Substitutions in a minibinder designed against a DUF1488 domain-containing protein

The target was a DUF1488 domain-containing protein from Burkholderiaceae, represented by a sequence that may be one domain of it. The binding site was a mainly helical surface combining aromatic, aliphatic and charged side chains, and an 84-residue minibinder lay against it with two helices. All structures and binding effects described here were computed, and none was measured.

Target sequence: MQINFPKEVPEYSGRELTLAFPAMVDGERVECMITAEALEDHFGAASPRIEDMLGAFSTHRERIEAATRRLLSETGAQCVVLRSGYVRFYEANWRA

Starting binder sequence: SNFNFNYNLPGMNRKELKAAEKELIEEIKSVLAELKGDPEIQAKFSKIIVQALQLPLREMVQAMIPILSELQKELEEIRRRAAQ

Predicted starting complex, target first:
């Protein structure tokens, strides 16, 4: 499984409180999302406002992409949502 | 194991659910660390845990309780065999 992340600006959803960003999985485009809660709990977002979410994503993009790569690998490249609990489960893998 | 996760899930607010999430995930990680010698158990439970972590908070906490119970059973089984 070959996974890479196009460097596009994530798409904000105020209704879902998520940022959506693409991954390419074996040449196919897959939608990935990260929740405002995950950005607040683990990536320094001060609030779920669009500017705080985008700022946290931009600052920590590599860590977010690393967690998302693992999630895509484990789920078989389905549409995925990176939630706070998942990041907490794998926290030791990129912080320690 | 010696911990008691007696949660009133229907009555729990978001703050209580977040605390339960943290407690359950930390304990699951602790039990999985003790099960490192069994890669099939590690892979099986990691897959089930990842699937549960895709769920909204309340549903995720609900799913984690039986997962932890099953993991504790596996750990007791391994400890029982090691004592023989």
């Amino acid at each position: 499984m070959q996974i890479n992340f196009p460097k596009e600006v994530p798409e904000y959803s105020g209704r879902e409180l998520t940022l959506a960003f693409p991954a390419m999985v074996d040449g196919e485009r897959v939608e990935c999302m990260i929740t405002a809660e995950a950005l607040e709990d683990h990536f320094g977002a001060a609030s779920p406002r669009i500017e705080d979410m985008l700022g946290a994503f931009s600052t920590h993009r590599e860590r977010i992409e690393a967690a998302t790569r693992r999630l895509l690998s484990e789920t078989g490249a389905q549409c995925v949502v990176l939630r706070s609990g998942y990041v907490r489960f794998y926290e030791a893998n990129w912080r320690a | 194991s010696n911990f008691n996760f007696n949660y009133n899930l229907p009555g729990m607010n978001r703050k209580e659910l977040k605390a339960a999430e943290k407690e359950l995930i930390e304990e699951i990680k602790s039990v999985l660390a003790e099960l490192k010698g069994d890669p099939e158990i590690q892979a099986k439970f990691s897959k089930i845990i990842v699937q549960a972590l895709q769920l909204p908070l309340r549903e995720m906490v609900q799913a984690m309780i039986p997962i932890l119970s099953e993991l504790q059973k596996e750990l007791e089984e391994i400890r029982r065999r090691a004592a023989q």

In the starting model, the binder's first helix ran from the target's acidic Glu37 and Asp41 past Gly85, Arg88 and Phe89. Its second helix met the target's Leu71, Glu74, Arg83, Tyr86 and Phe89. Each step made substitutions in the binder and compared the result with the baseline, the best design up to that point.

In step 1, L32Y weakened the predicted association relative to the starting design. Binder Leu32 had packed against target Phe89, and tyrosine kept that contact while also reaching target Asn93. However, binder Lys22 drew away from target Arg88, and binder Lys29 lost its hydrogen bond to that residue's backbone. The larger ring may have nudged the first helix out of position.

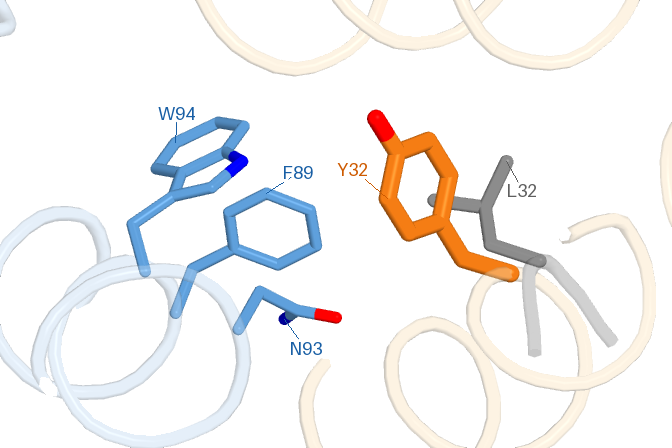
L32Y near target Phe89, Asn93 and Trp94, with the old side chain in gray, the new one in orange and target residues in blue. Each close-up shows one of several predicted models, with close polar atoms joined by dashes; the text goes by what most predictions agree on, which may be fewer bonds.

Step 2 introduced E21F, and the computed outcome was a large decline in binding. Binder Glu21 had formed a salt bridge with target Arg88, whereas the variant could not be placed reliably on the target. A bulky, uncharged ring was probably a poor substitute for a carboxylate beside that arginine.

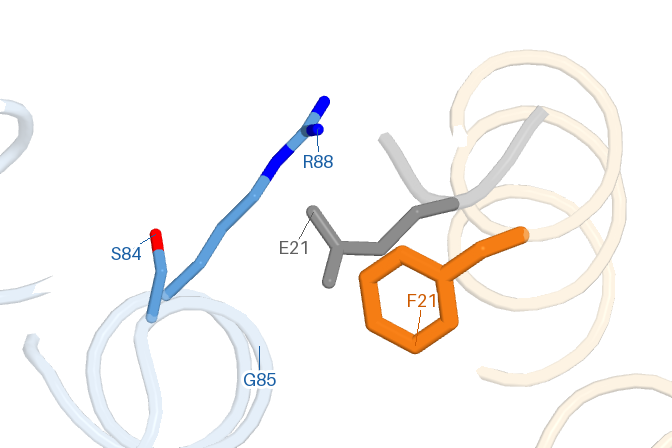
E21F near target Ser84, Gly85 and Arg88.

V50N+L53V, in step 3, ranked as a large predicted loss. Binder Val50 had rested on target Glu74 and Tyr86, and asparagine instead hydrogen-bonded to target Glu74 and Tyr90. Binder Val53 kept the leucine's contacts with target Gly85, Tyr86 and Phe89 and added a backbone hydrogen bond to Tyr86, but binder Lys18 lost its salt bridge to target Glu37. The new hydrogen bonds apparently did not compensate for reducing the hydrophobic surface, although the two substitutions could not be judged separately.

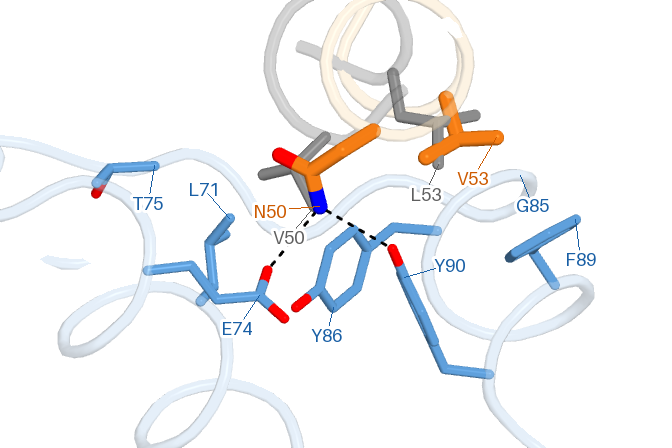
V50N+L53V near target Glu74, Gly85, Tyr86, Phe89 and Tyr90.

With E21D+K29R in step 4, the binder's modelled hold loosened. The shorter binder Asp21 preserved the salt bridge to target Arg88. Binder Lys29 had touched target Phe89 and hydrogen-bonded to the backbone of Arg88, and arginine exchanged both for contact with target Ala92. Either the shorter reach of the acid or that exchange could have been responsible.

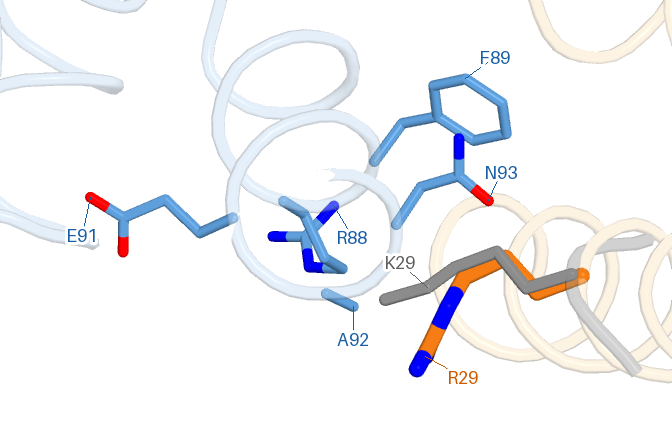
K29R near target Arg88, Phe89 and Ala92.

The complex bearing L55Y, in step 5, was predicted to be about as tight as the baseline, and the substitution was not kept. Binder position 55 lay in a loop, where leucine and tyrosine alike only grazed target Arg83. A side chain so peripheral presumably had little influence.

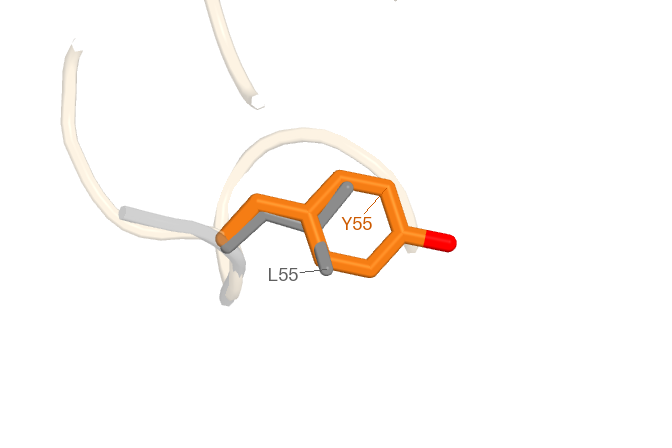
L55Y, with no target residue close enough to be drawn.

In step 6, R14Y+K29R strengthened the predicted association and became the baseline. Binder Arg14 had formed a salt bridge with target Glu37, while tyrosine both hydrogen-bonded to that glutamate and lay against it. Binder Arg29 again moved to target Ala92. Because K29R appeared in both this step and step 4, its partner substitutions probably explained the difference, though neither was tested alone. A tyrosine can offer a carboxylate a hydroxyl donor while its ring covers the rest of the side chain.

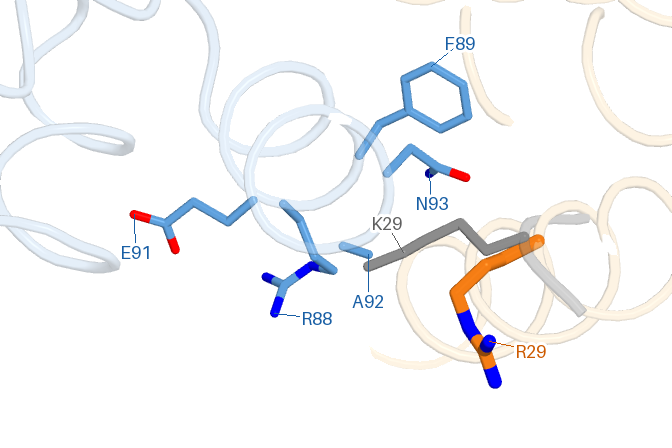
K29R beside target Arg88, Phe89 and Ala92.

Step 7 introduced V50A, and the computed outcome was an improvement, which was carried forward. Alanine touched target Glu74 and Tyr86 just as binder Val50 had, and binder Glu21 lost a hydrogen bond to the backbone of target Gly85. These contacts did not explain the gain. Alanine favors a helix more than valine does, and its small size may have let the second helix sit more comfortably on the target.

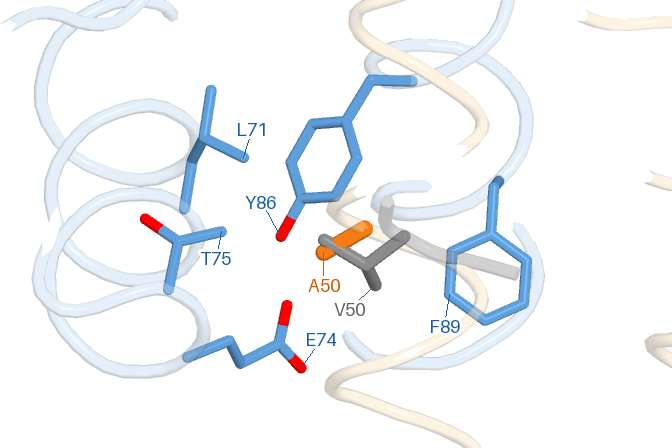
V50A near target Leu71, Glu74 and Tyr86.

E21N+K47R, in step 8, ranked as a large predicted loss. In the baseline, binder Glu21 lay against target Gly85, and binder Lys47 scarcely reached target Glu74 and Thr75. The variant had no dependable binding geometry. Since arginine preserved the charge at a marginal position, suspicion fell on removal of the acid near target Arg88, as in step 2.

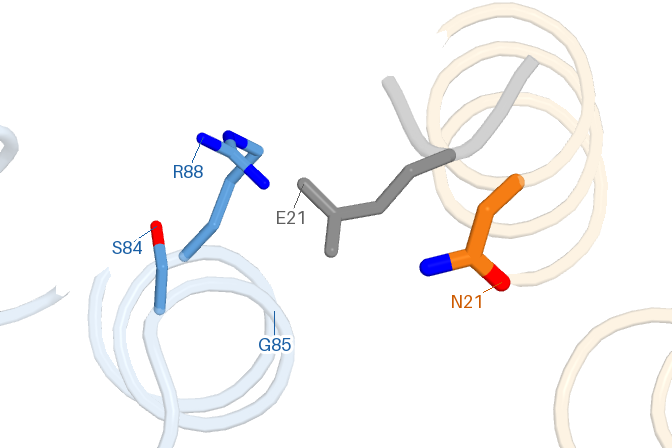
E21N near target Ser84, Gly85 and Arg88.

With Q54W in step 9, the modelled hold loosened greatly. Binder Gln54 had packed against target Leu71 and hydrogen-bonded to the backbone of target Val81, while its own backbone bonded to target Arg83. No convincing complex emerged with tryptophan. The indole was probably too large for a space suited to a slender side chain with an amide tip.

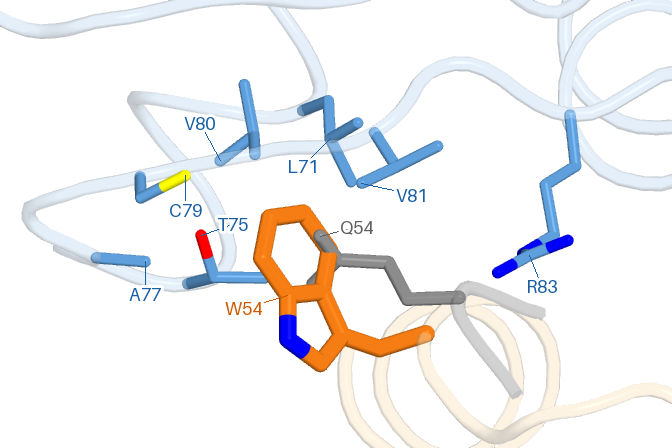
Q54W laid onto the earlier design's pose, near target Leu71, Val80, Val81 and Arg83.

The complex bearing R29P+S46I, in step 10, was predicted to be tighter and became the baseline. Binder Pro29 kept the arginine's contacts with target Ala92 and Asn93. Binder Ser46 had touched target Glu74, and isoleucine extended to target Trp94 as well. Binder Ile28, Lys47 and Gln54 gained contacts with target Phe89, Thr75 and Val80, respectively, while binder Ala50 left Glu74. Added nonpolar packing was a plausible cause, but proline can also bend a helix, and neither substitution could be credited alone.

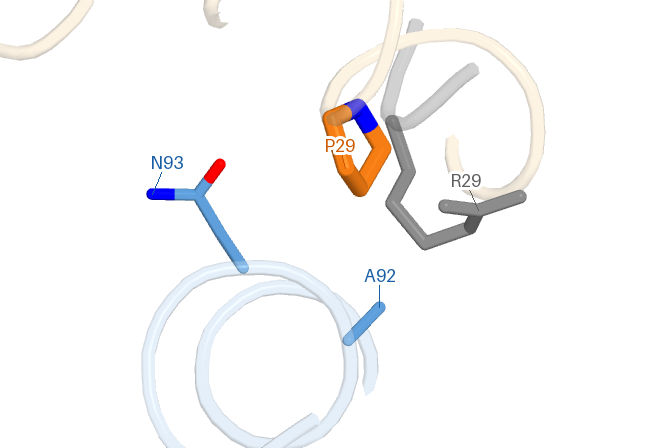
R29P near target Ala92 and Asn93.

In step 11, P29S+P56Y greatly weakened the predicted association. Binder Pro29 had rested on target Ala92 and Asn93, and binder Pro56, in a loop, on target Arg83. The variant's placement was uncertain. Proline restricts the backbone, so replacing both may have relaxed a shape that fitted the target, though the tyrosine's bulk was another possible cause.

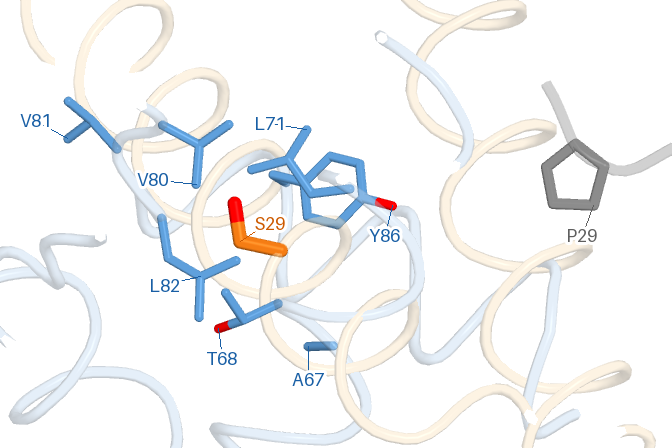
P29S laid onto the earlier design's pose, with target Leu71, Val80, Val81 and Tyr86 among the residues drawn.

Step 12 introduced A50F, and the computed outcome was a decline. Binder Ala50 had touched only target Tyr86, whereas phenylalanine also reached target Arg70, Leu71, Glu74 and Phe89. Binder Glu21 regained its salt bridge to target Arg88, but binder Lys18, Ile25 and Pro29 lost packing against target Glu37, Arg88 and Ala92, respectively. The ring seemed to gain local contacts by disturbing the first helix, consistent with a preference for a small residue at position 50.

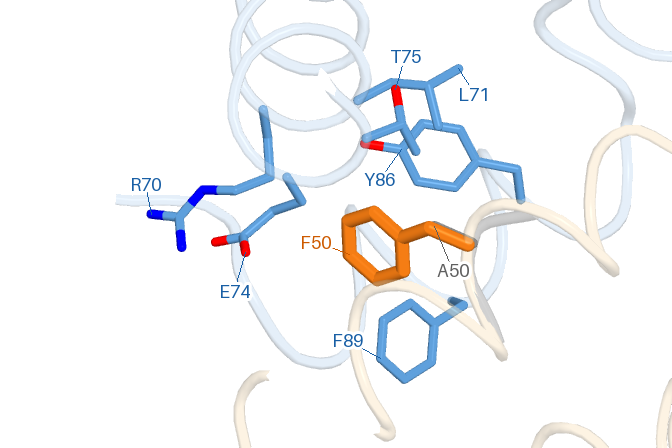
A50F near target Arg70, Leu71, Glu74, Tyr86 and Phe89.

K18T+I25V, in step 13, ranked as a large predicted loss. Binder Lys18 had formed salt bridges with target Glu37 and Asp41 and a hydrogen bond with Ser84, while binder Ile25 covered target Gly85, Arg88 and Phe89. The variant did not settle into a credible complex. Threonine lacked the lysine's charge and reach, and valine offered less nonpolar surface, so either could have contributed.

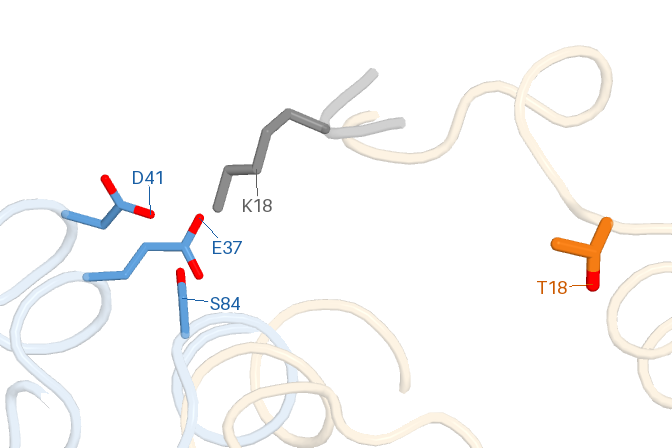
K18T laid onto the earlier design's pose, near target Glu37, Asp41 and Ser84.

With L32Y+K47L in step 14, the modelled hold loosened greatly. Binder Leu32 and Lys47 had contacted target Phe89 and Thr75, respectively, and the variant's contacts could not be assigned with confidence. Tyrosine had already been unfavorable alone in step 1. Removing a positive charge near target Glu74 may have added to the cost.

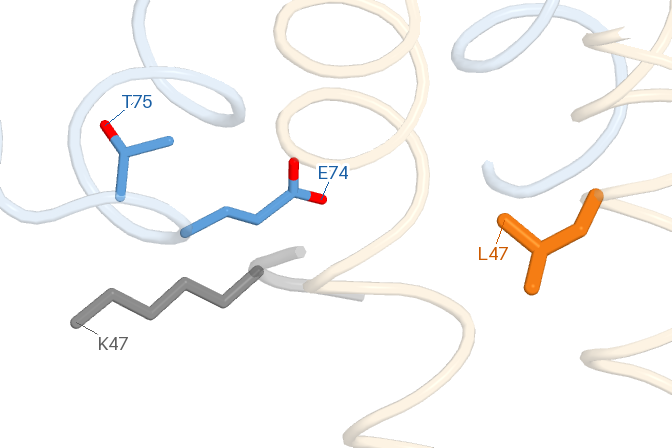
K47L laid onto the earlier design's pose, near target Glu74 and Thr75.

The complex bearing I46K+I49V, in step 15, was predicted to be looser than the baseline. Binder Lys46 kept the isoleucine's contact with target Trp94 but lost that with Glu74, forming no salt bridge despite their opposite charges. Binder Val49 still touched target Phe89, as isoleucine had, with one carbon fewer. Together they probably thinned the hydrophobic cover over these aromatic residues.

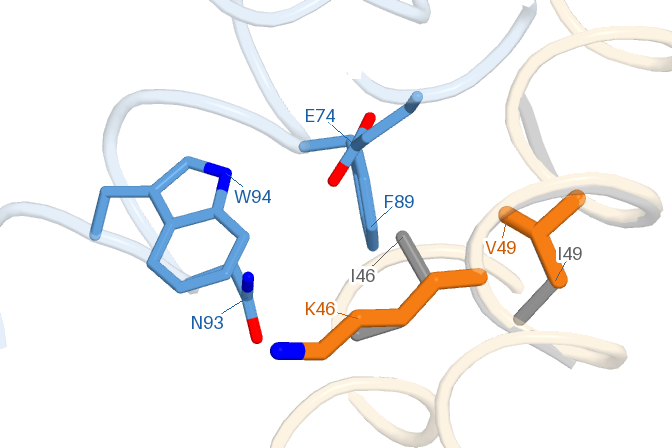
I46K+I49V near target Glu74, Phe89 and Trp94.

In step 16, K22L+A50F weakened the predicted association. Binder Lys22 had lain along target Arg88, which leucine hardly reached. Binder Phe50 again spread well beyond target Tyr86, this time as far as Trp94, while binder Ile25, Pro29 and Leu32 lost contact with target Arg88, Ala92 and Phe89, respectively. Removing a positive charge beside the arginine did not rescue the decline seen with A50F alone.

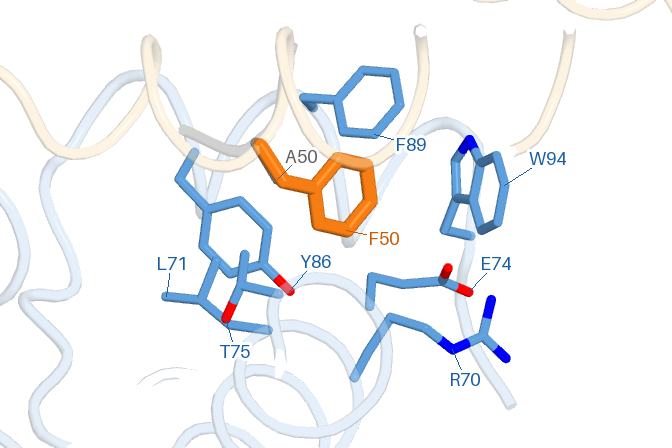
A50F near target Leu71, Glu74, Tyr86, Phe89 and Trp94.

Step 17 introduced K47R+L55F, and computed binding was essentially unchanged, so the baseline stayed. Binder Arg47 only brushed target Glu74 and Thr75, where lysine had packed on Thr75, and binder Gln51 picked up contact with that threonine. Binder Phe55 remained as marginal to target Arg83 as leucine had been. This tolerance of arginine supported the inference that E21N was the costly substitution in step 8.

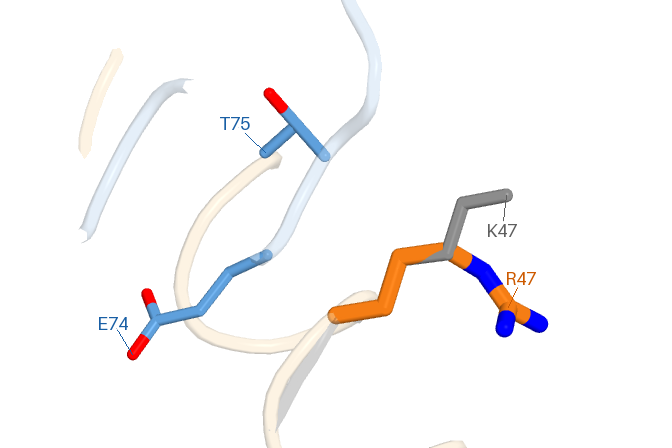
K47R near target Glu74 and Thr75.

Q54R+P56M, in step 18, ranked as a large predicted loss. Binder Gln54 had fitted against target Leu71 and Val80 and bonded to the backbone of Val81, with binder Pro56 resting on target Arg83. No trustworthy arrangement was obtained for the variant. A longer, positive side chain near Arg83 and a more flexible loop were both plausible liabilities.

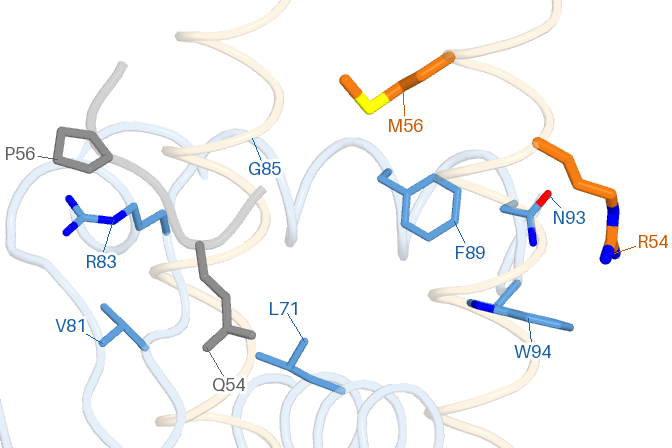
Q54R+P56M laid onto the earlier design's pose, with target Leu71, Val81, Arg83 and Phe89 among the residues drawn.

With L32A+Q54A in step 19, the modelled hold loosened greatly. Binder Ala32 touched target Trp94 in place of Phe89. Binder Ala54 retained the backbone hydrogen bond to target Arg83 but lost the glutamine's contacts with target Leu71, Val80 and Val81. Binder Pro29 also left target Ala92 and Asn93. New hydrogen bonds involving binder Glu21 and Val31 apparently could not offset these losses.

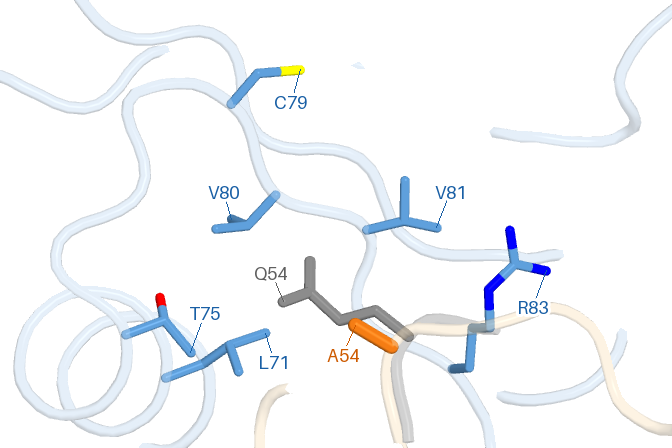
Q54A near target Leu71, Val80, Val81 and Arg83.

The best design overall was that of step 10, which carried R14Y+K29P+S46I+V50A relative to the start. It was predicted to bind far better than the starting design, and its interface was modelled with confidence.

Final binder sequence: SNFNFNYNLPGMNYKELKAAEKELIEEIPSVLAELKGDPEIQAKFIKIIAQALQLPLREMVQAMIPILSELQKELEEIRRRAAQ

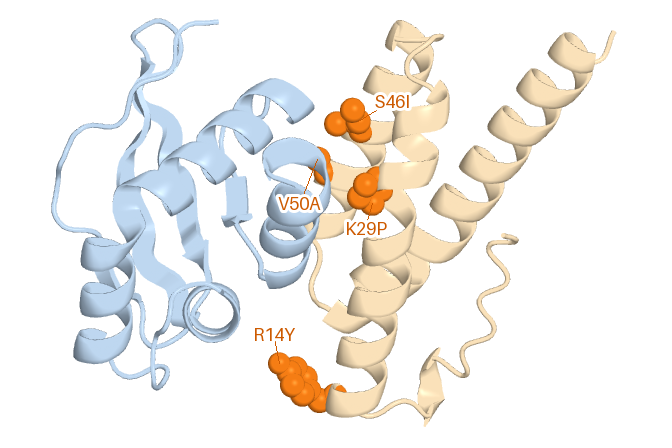
The whole final complex, with the target in pale blue, the binder in pale orange and side chains that differ from the start as orange spheres.

Overall, the predictions favored a hydrophobic center in which binder Ile25, Ile28, Leu32, Ile49 and Leu53 surrounded target Phe89, with Ile46 extending to target Trp94. Binder position 50, facing target Tyr86, did best as alanine. Around this center, the favored design placed binder Tyr14 on target Glu37, Lys18 between target Glu37 and Asp41, and Glu21 against target Gly85 near Arg88. Binder Gln54 supplied both packing and a hydrogen bond to the backbone of target Val81, and prolines occupied binder positions 29 and 56. Several of these preferences rested only on paired substitutions.

The predictions disfavored aromatic rings at binder positions 21, 32, 50 and 54, even where they added contacts. Variants that shortened the central aliphatic side chains at positions 25, 32, 49 or 53, replaced Lys18, Glu21 or Gln54, or removed Pro56 also fared worse. The modelled interface left room for variation at binder position 55, which accepted aromatic residues, and at position 47, which accepted either lysine or arginine.